Interviewer: The starting design is a nanobody against a glutaredoxin domain-containing protein from Burkholderiales, with residues numbered sequentially along each chain.

Target: MSTPETDTETNTGSALRTTTPRRRGSWWSLIVIVGLVWGGSQAMHWWRSEQAARTLQSLARPGDILMLTTSTCPYCAKARAWMSARSVPWQECDVEREPRCALLYEARGTPGVPLMSVRGEWNLGFDPLWLSEAIRKR

Starting design: QVQLVETGGGLVQPGGSLKLSCAASGSISSFYRMGWYRQAPGKQRELVATMLRSGSIYSEDSVKGRFTISRDNAKNTVYLQMNSLKPEDTAVYYCNAAASGGILVRYWGQGTQVTVSS

In silico complex, binder last:
């Protein structure tokens, strides 16, 4: 059974590195570090999104959340899926089907949909973190 | 760019009728909403009636039953039929249109004067 050659200390580099010319440990360490940082960042994003969901589930009442939409709005579909999956109540206002929705949208002056409202506070786009912050305000 | 031109204003007696027209230089099917606003001297501009591409209509309560908004897509024209006119309807009437392609753009006409007096 042949022994691994990885311990042959060909590993000499800069003062901050091991001395082997084939710096295996150094670049494997960077891959592991990048993976842990990336994985930790993704986990924190997921956790913050789910905390926002729990806040919305406990505080959002029917009528609190209004989403201004158009007939073709992919980001609105994502918002519906996210809120529906978490039983967060919302109402929709189709800018192209309801005249009062069109007037409300134009009054904001903000270009684009979805345009979200929480108790009269407005934000362009669907952002669960923003929604949870807005719903906490009394 | 798109221009809106109002016509049909004028002087009319109380109880009379007028029909305003708003001709667009481009296809009105590109607008998701067209409508009419009015502004009396010294007052803020207020909505009169509006129509969506779908045909859905909203009218201000003070004109409901008296004013009718309609359109002719072939002529690229939106109309406001005004019946049972009252002196309080005296104002400059403006045509308005809104387009969406992910960006809100609104267009205004220059206005047409409507005067209701005996």
């Amino acid at each position: 059974m042949s022994t691994p050659e990885t311990d042959t200390e060909t590993n000499t580099g800069s003062a901050l590195r091991t001395t082997t010319p084939r710096r295996r440990g150094s670049w494997w360490s960077l891959i592991v570090i990048v993976g842990l940082v990336w994985g930790g960042s993704q986990a924190m994003h997921w956790w913050r999104s789910e905390q926002a969901a729990r806040t919305l589930q406990s505080l959002a009442r029917p009528g609190d959340i209004l989403m201004l939409t158009t007939s073709t709005c992919p980001y609105c579909a994502k918002a519906r899926a996210w809120m529906s999956a978490r039983s967060v109540p919302w109402q929709e206002c189709d800018v192209e089907r309801e005249p009062r929705c069109a007037l409300l949208y134009e009054a904001r002056g903000t270009p684009g949909v979805p345009l979200m409202s929480v108790r009269g506070e407005w934000n362009l786009g669907f952002d669960p973190l923003w929604l949870s912050e807005a719903i906490r305000k009394r | 760019q798109v221009q809106l031109v109002e016509t049909g204003g004028g002087l009319v007696q109380p109880g009379g009728s007028l029909k305003l027209s708003c001709a667009a230089s481009g296809s009105i099917s590109s607008f998701y909403r067209m409508g009419w606003y009015r502004q009396a001297p010294g007052k803020q501009r207020e909505l009169v009636a509006t129509m969506l591409r779908s045909g859905s209509i909203y009218s201000e309560d003070s004109v409901k039953g008296r004013f009718t908004i309609s359109r002719d897509n072939a002529k690229n024209t939106v109309y406001l039929q005004m019946n049972s006119l009252k002196p309080e309807d005296t104002a400059v009437y403006y045509c308005n249109a809104a387009a969406s392609g992910g960006i809100l753009v609104r267009y205004w006409g220059q206005g047409t004067q409507v005067t209701v007096s005996s």

How does it sit?

Designer: The prediction finds no reliable placement for it. All structures and effects here are computed, not measured in experiments. Each trial is compared with the parent sequence, the best design up to that point.

Interviewer: What happens with R33W in CDR1 and L52S in CDR2?

Designer: The pair scores below the parent sequence. It trades a charged side chain for a bulky aromatic and a hydrophobic one for a small polar one. Neither design docks convincingly, so contacts cannot explain the drop.

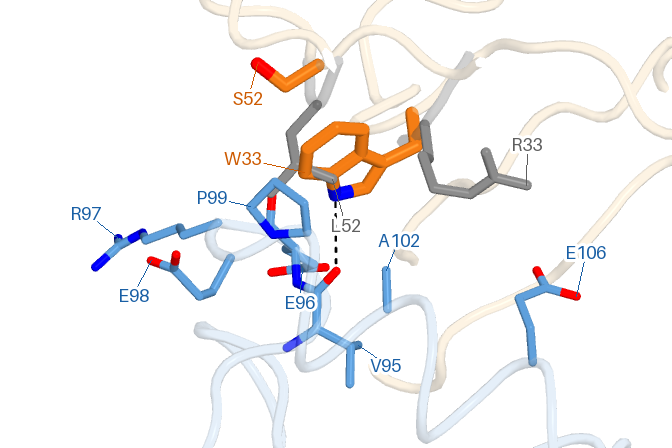
R33W and L52S near target V95 to P99, A102 and E106, with old side chains gray, new ones orange and target residues blue. Dashes in these pictures mark polar contacts in a single prediction; some don't hold up in repeat predictions, and the text doesn't count them.

Interviewer: And S54I with I57F, both in CDR2?

Designer: Predicted affinity rises sharply, and both swaps enter the parent sequence. The binder now has a defined position, with I54 against the target's R97 and F57 grazing its P99. Arginine's hydrocarbon stem and proline's ring can both suit nonpolar partners, though I cannot divide the credit between the swaps.

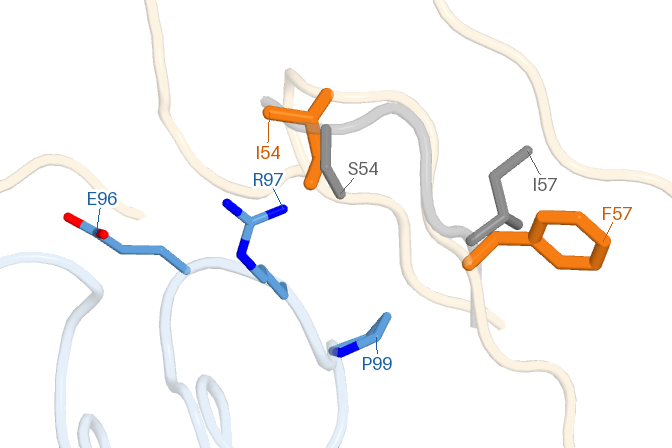
S54I and I57F with target E96, R97 and P99.

Interviewer: What about R106K in CDR3?

Designer: It is predicted to be neutral, so arginine stays. The binder's R106 lies against the target's E106 and forms a salt bridge with it, whereas lysine only brushes it. That bridge apparently adds little in this design.

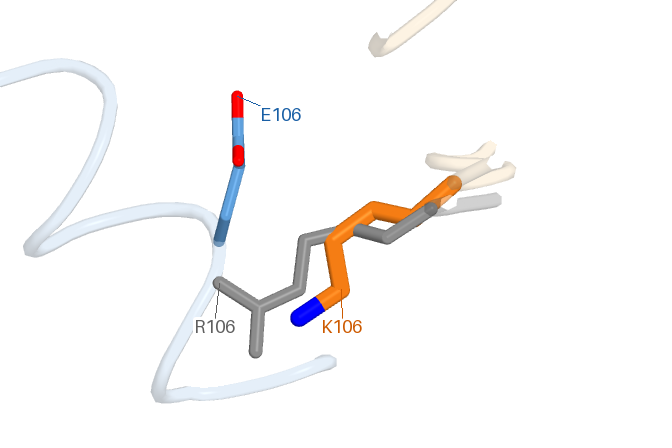
R106K with target E106.

Interviewer: How does S100L in CDR3 fare?

Designer: It is predicted to stabilize the complex and is carried forward. Serine makes no consistent contact, while leucine reaches the target's E96 and Y105. The binder's Y32 also gains packing on target V95 and A102, and its L52 on E96. The larger nonpolar side chain probably fills a space and helps seat the neighboring loops.

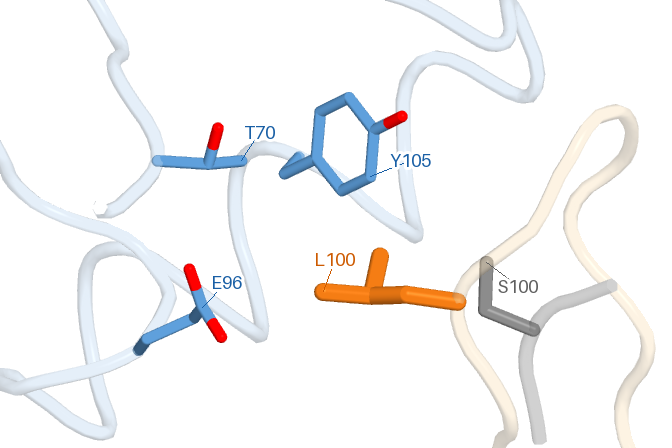
S100L with target T70, E96 and Y105.

Interviewer: What do R33L and F57S do together?

Designer: They score far below the parent sequence, and the binder loses its defined position. R33 packs and forms a salt bridge with target E106, and leucine cannot pair with that charge. Serine removes the ring that skims target P99. Either loss could be responsible.

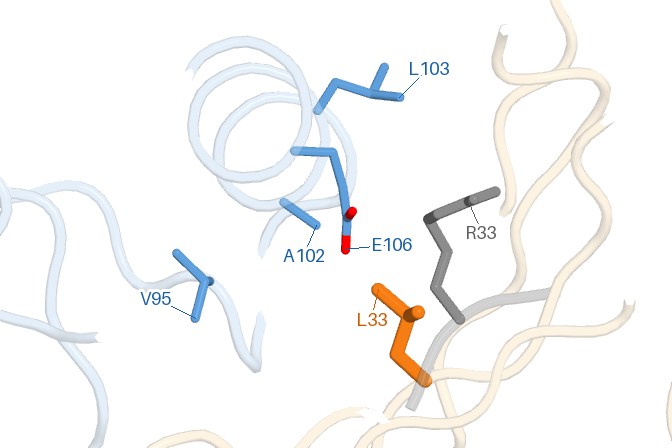
R33L with target V95, A102, L103 and E106.

Interviewer: Next, L52I in CDR2 with G102W in CDR3?

Designer: The predicted effect is negative. Isoleucine covers the same target stretch as leucine, E96 to P99. Glycine lightly touches target P111, while tryptophan finds no stable partner. Altered branching or a stiffer CDR3 might be the cost, but the contacts don't settle it.

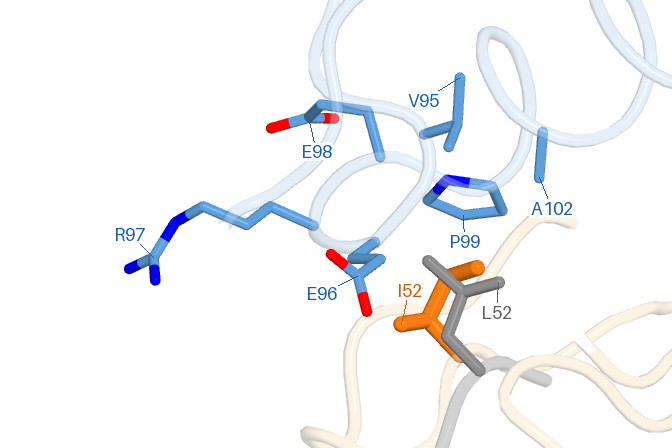
L52I with target V95 to P99 and A102.

Interviewer: And R33Q with S56D in CDR2?

Designer: This pair is predicted to destabilize the complex severely, leaving no trustworthy placement. In the parent sequence, R33 pairs with target E106, while S56 hydrogen bonds to the backbone of target R97 and rests on P99. Removing a positive charge and adding a negative one may suit this glutamate-rich patch poorly.

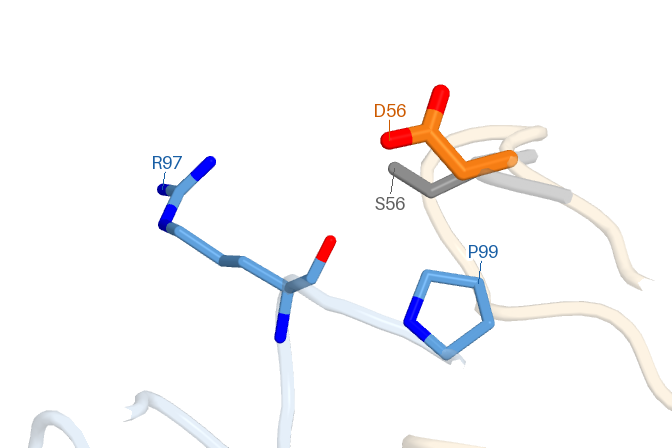
S56D with target R97 and P99.

Interviewer: What does L100E do?

Designer: Predicted affinity falls, so leucine stays. Glutamate loses the packing on target E96 and Y105, and the contacts that the binder's Y32 and L52 gain with leucine vanish too. Since serine also lacks them, the position seems to want nonpolar bulk, and E96 may repel another acid.

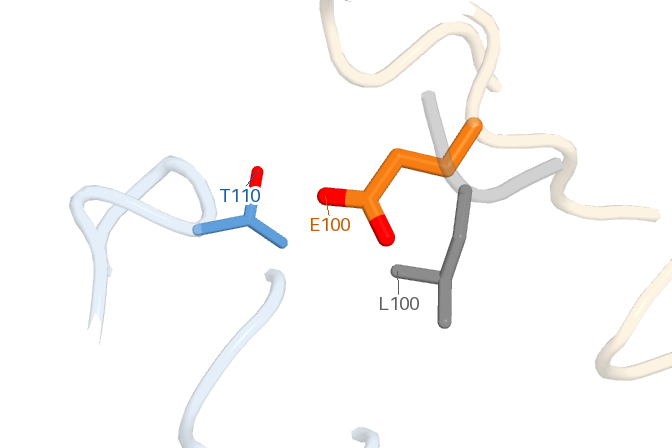
L100E with target T110, the old binder laid onto the new pose.

Interviewer: How about Y32N in CDR1 with V105S in CDR3?

Designer: They are predicted to be beneficial, and both join the parent sequence. Y32 packs on target V95, A102 and E106 and hydrogen bonds to E106. Asparagine instead bonds to the V95 backbone and lies against E96. V105 has no lasting contact, but serine bonds to the backbone of target E106 and nestles against E106, G109 and T110.

Elsewhere, the binder's A98 gains contact with target E106, and its R106 picks up a salt bridge there and a hydrogen bond to the L103 backbone. Binder T50 and L104 lose their packing on L103 and E106, respectively. Small polar side chains seem to suit the exposed backbone, though neither swap is tested alone.

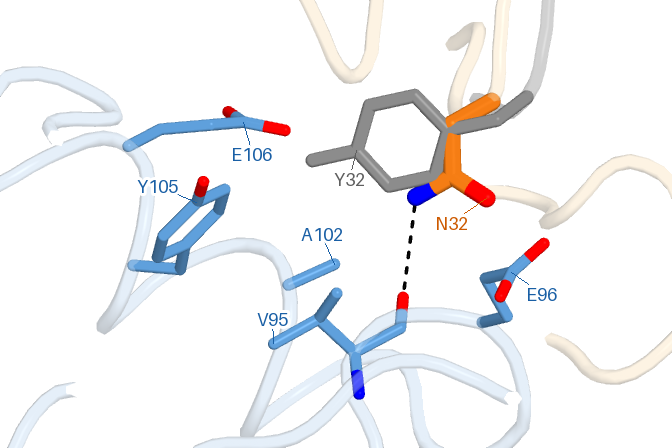
Y32N with target V95, E96, A102, Y105 and E106.

Interviewer: What is the effect of R33Y alone?

Designer: It is predicted to be strongly deleterious. Arginine lies along target L103 and E106 and pairs with the latter's charge, but with tyrosine no dependable docking remains. A broad, rigid ring may not fit against this helix.

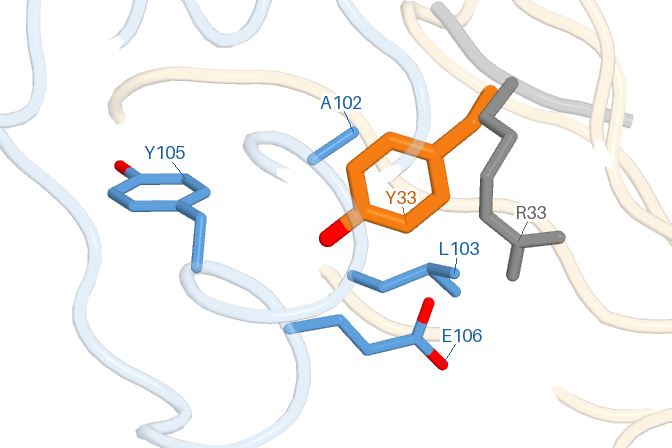
R33Y with target A102, L103, Y105 and E106.

Interviewer: And T50P with L52V, both in CDR2?

Designer: The design scores far below the parent sequence, and it sits differently. T50 only grazes target P99 and L103, but L52 spans E96 to P99. After the swaps, valine has no steady partner and proline meets target Y75. The shorter side chain may lose its reach, or proline may distort the strand.

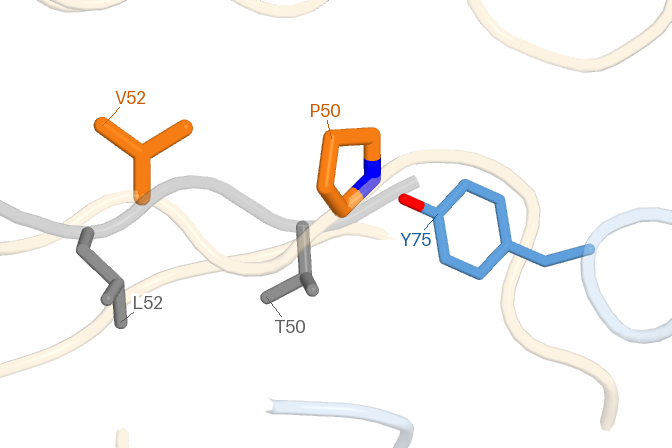
L52V and T50P with target Y75, the old binder laid onto the new pose.

Interviewer: What about S56Y with A98F in CDR3?

Designer: Predicted affinity falls steeply, and the placement becomes uncertain. S56 bonds to the target's R97 backbone beside P99, and A98 fits against target E106. Both are small residues in close contact, so an aromatic ring at either could crowd the interface.

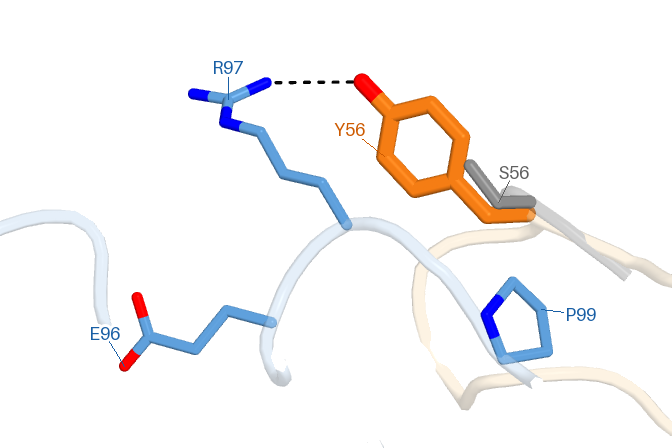
S56Y with target E96, R97 and P99.

Interviewer: How do I54D and I103V in CDR3 compare?

Designer: Their predicted effect is negative. Aspartate replaces isoleucine's packing on target R97 with a salt bridge, and valine just reaches target G109, where I103 has no regular contact. An exposed charge pair may be worth less than the packing it replaces, although the valine could also contribute.

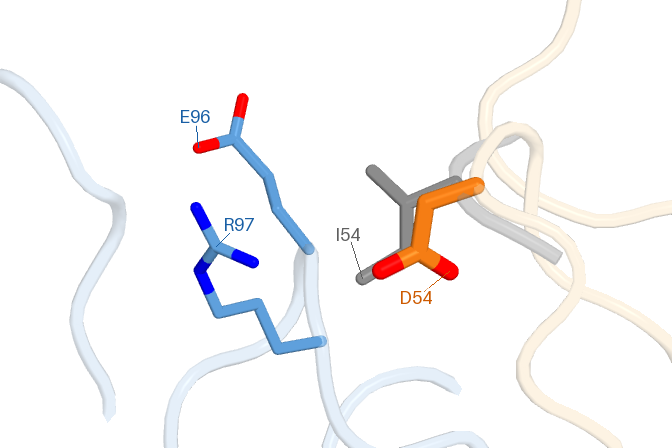
I54D with target E96 and R97.

Interviewer: And N32D with R33H?

Designer: They are predicted to destabilize the complex greatly, with no clear docking left. Aspartate lacks the amide donor that N32 can offer the target's V95 backbone, and brings negative charge toward E96. Histidine is shorter than arginine and mostly uncharged, a doubtful substitute against target L103 and E106. Both may matter.

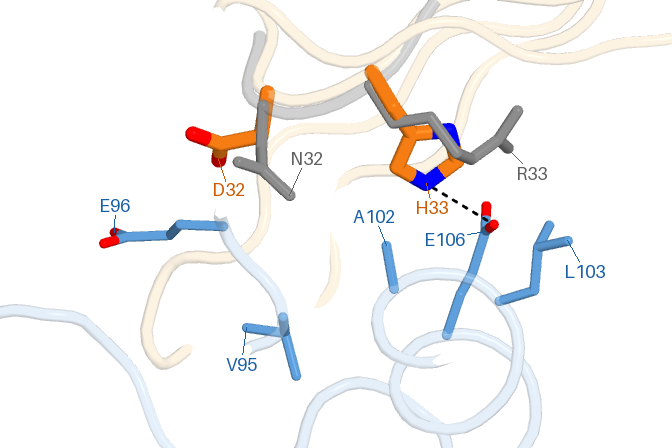
R33H and N32D with target V95, E96, A102, L103 and E106.

Interviewer: What does R33N do alone?

Designer: It is predicted to be neutral, and the parent sequence keeps arginine. Asparagine gives up the salt bridge and the L103 contact, but still packs on target E106 and hydrogen bonds to it. Binder T50 now packs on L103, the L100 backbone bonds to target Y105, and S105 bonds to target T110, while binder R106 loses its bond to the L103 backbone. Positive charge at 33 therefore seems dispensable here if a compact polar group engages E106.

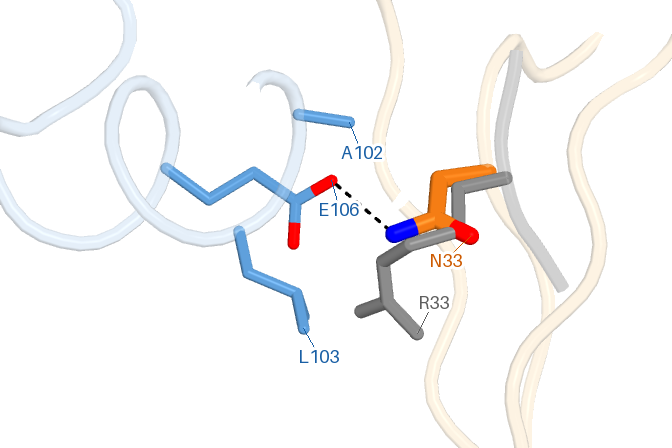
R33N with target A102, L103 and E106.

Interviewer: Which design is best overall?

Designer: The one carrying Y32N, S54I, I57F, S100L and V105S. It scores far above the start, with a confidently predicted interface.

Final design: QVQLVETGGGLVQPGGSLKLSCAASGSISSFNRMGWYRQAPGKQRELVATMLRIGSFYSEDSVKGRFTISRDNAKNTVYLQMNSLKPEDTAVYYCNAAALGGILSRYWGQGTQVTVSS

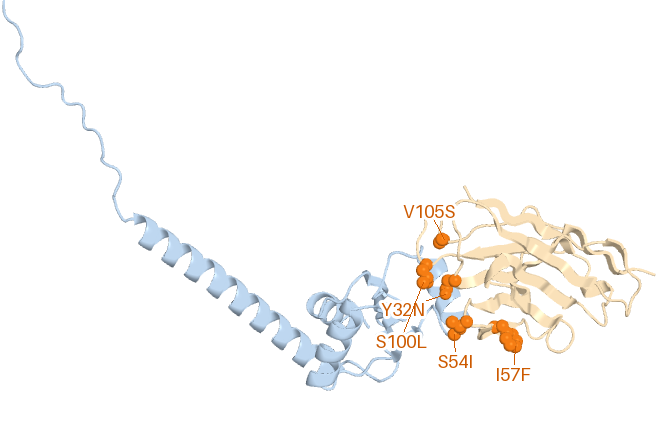
The final complex, with the target pale blue, the binder pale orange and side chains that differ from the start as orange spheres.

Interviewer: So what does this target want from a binder?

Designer: The predictions favor covering its V95 to E98 loop and the following helix, out to T110. Nonpolar side chains suit binder positions 52, 54 and 100: L52 along target E96 to P99, I54 on R97 and L100 on E96, with Y58 resting on P99. Small polar residues at 32, 56 and 105 bond to the target backbone at V95, R97 and E106.

Around target E106, they favor arginine or asparagine at binder position 33, a small residue at 98 and a basic one at 106. They disfavor tyrosine at 33 and glutamate at 100. Less certainly, since the swaps come in pairs, they argue against acids at 32, 54 or 56, aromatics at 33, 56 or 98, proline at 50 and replacing L52.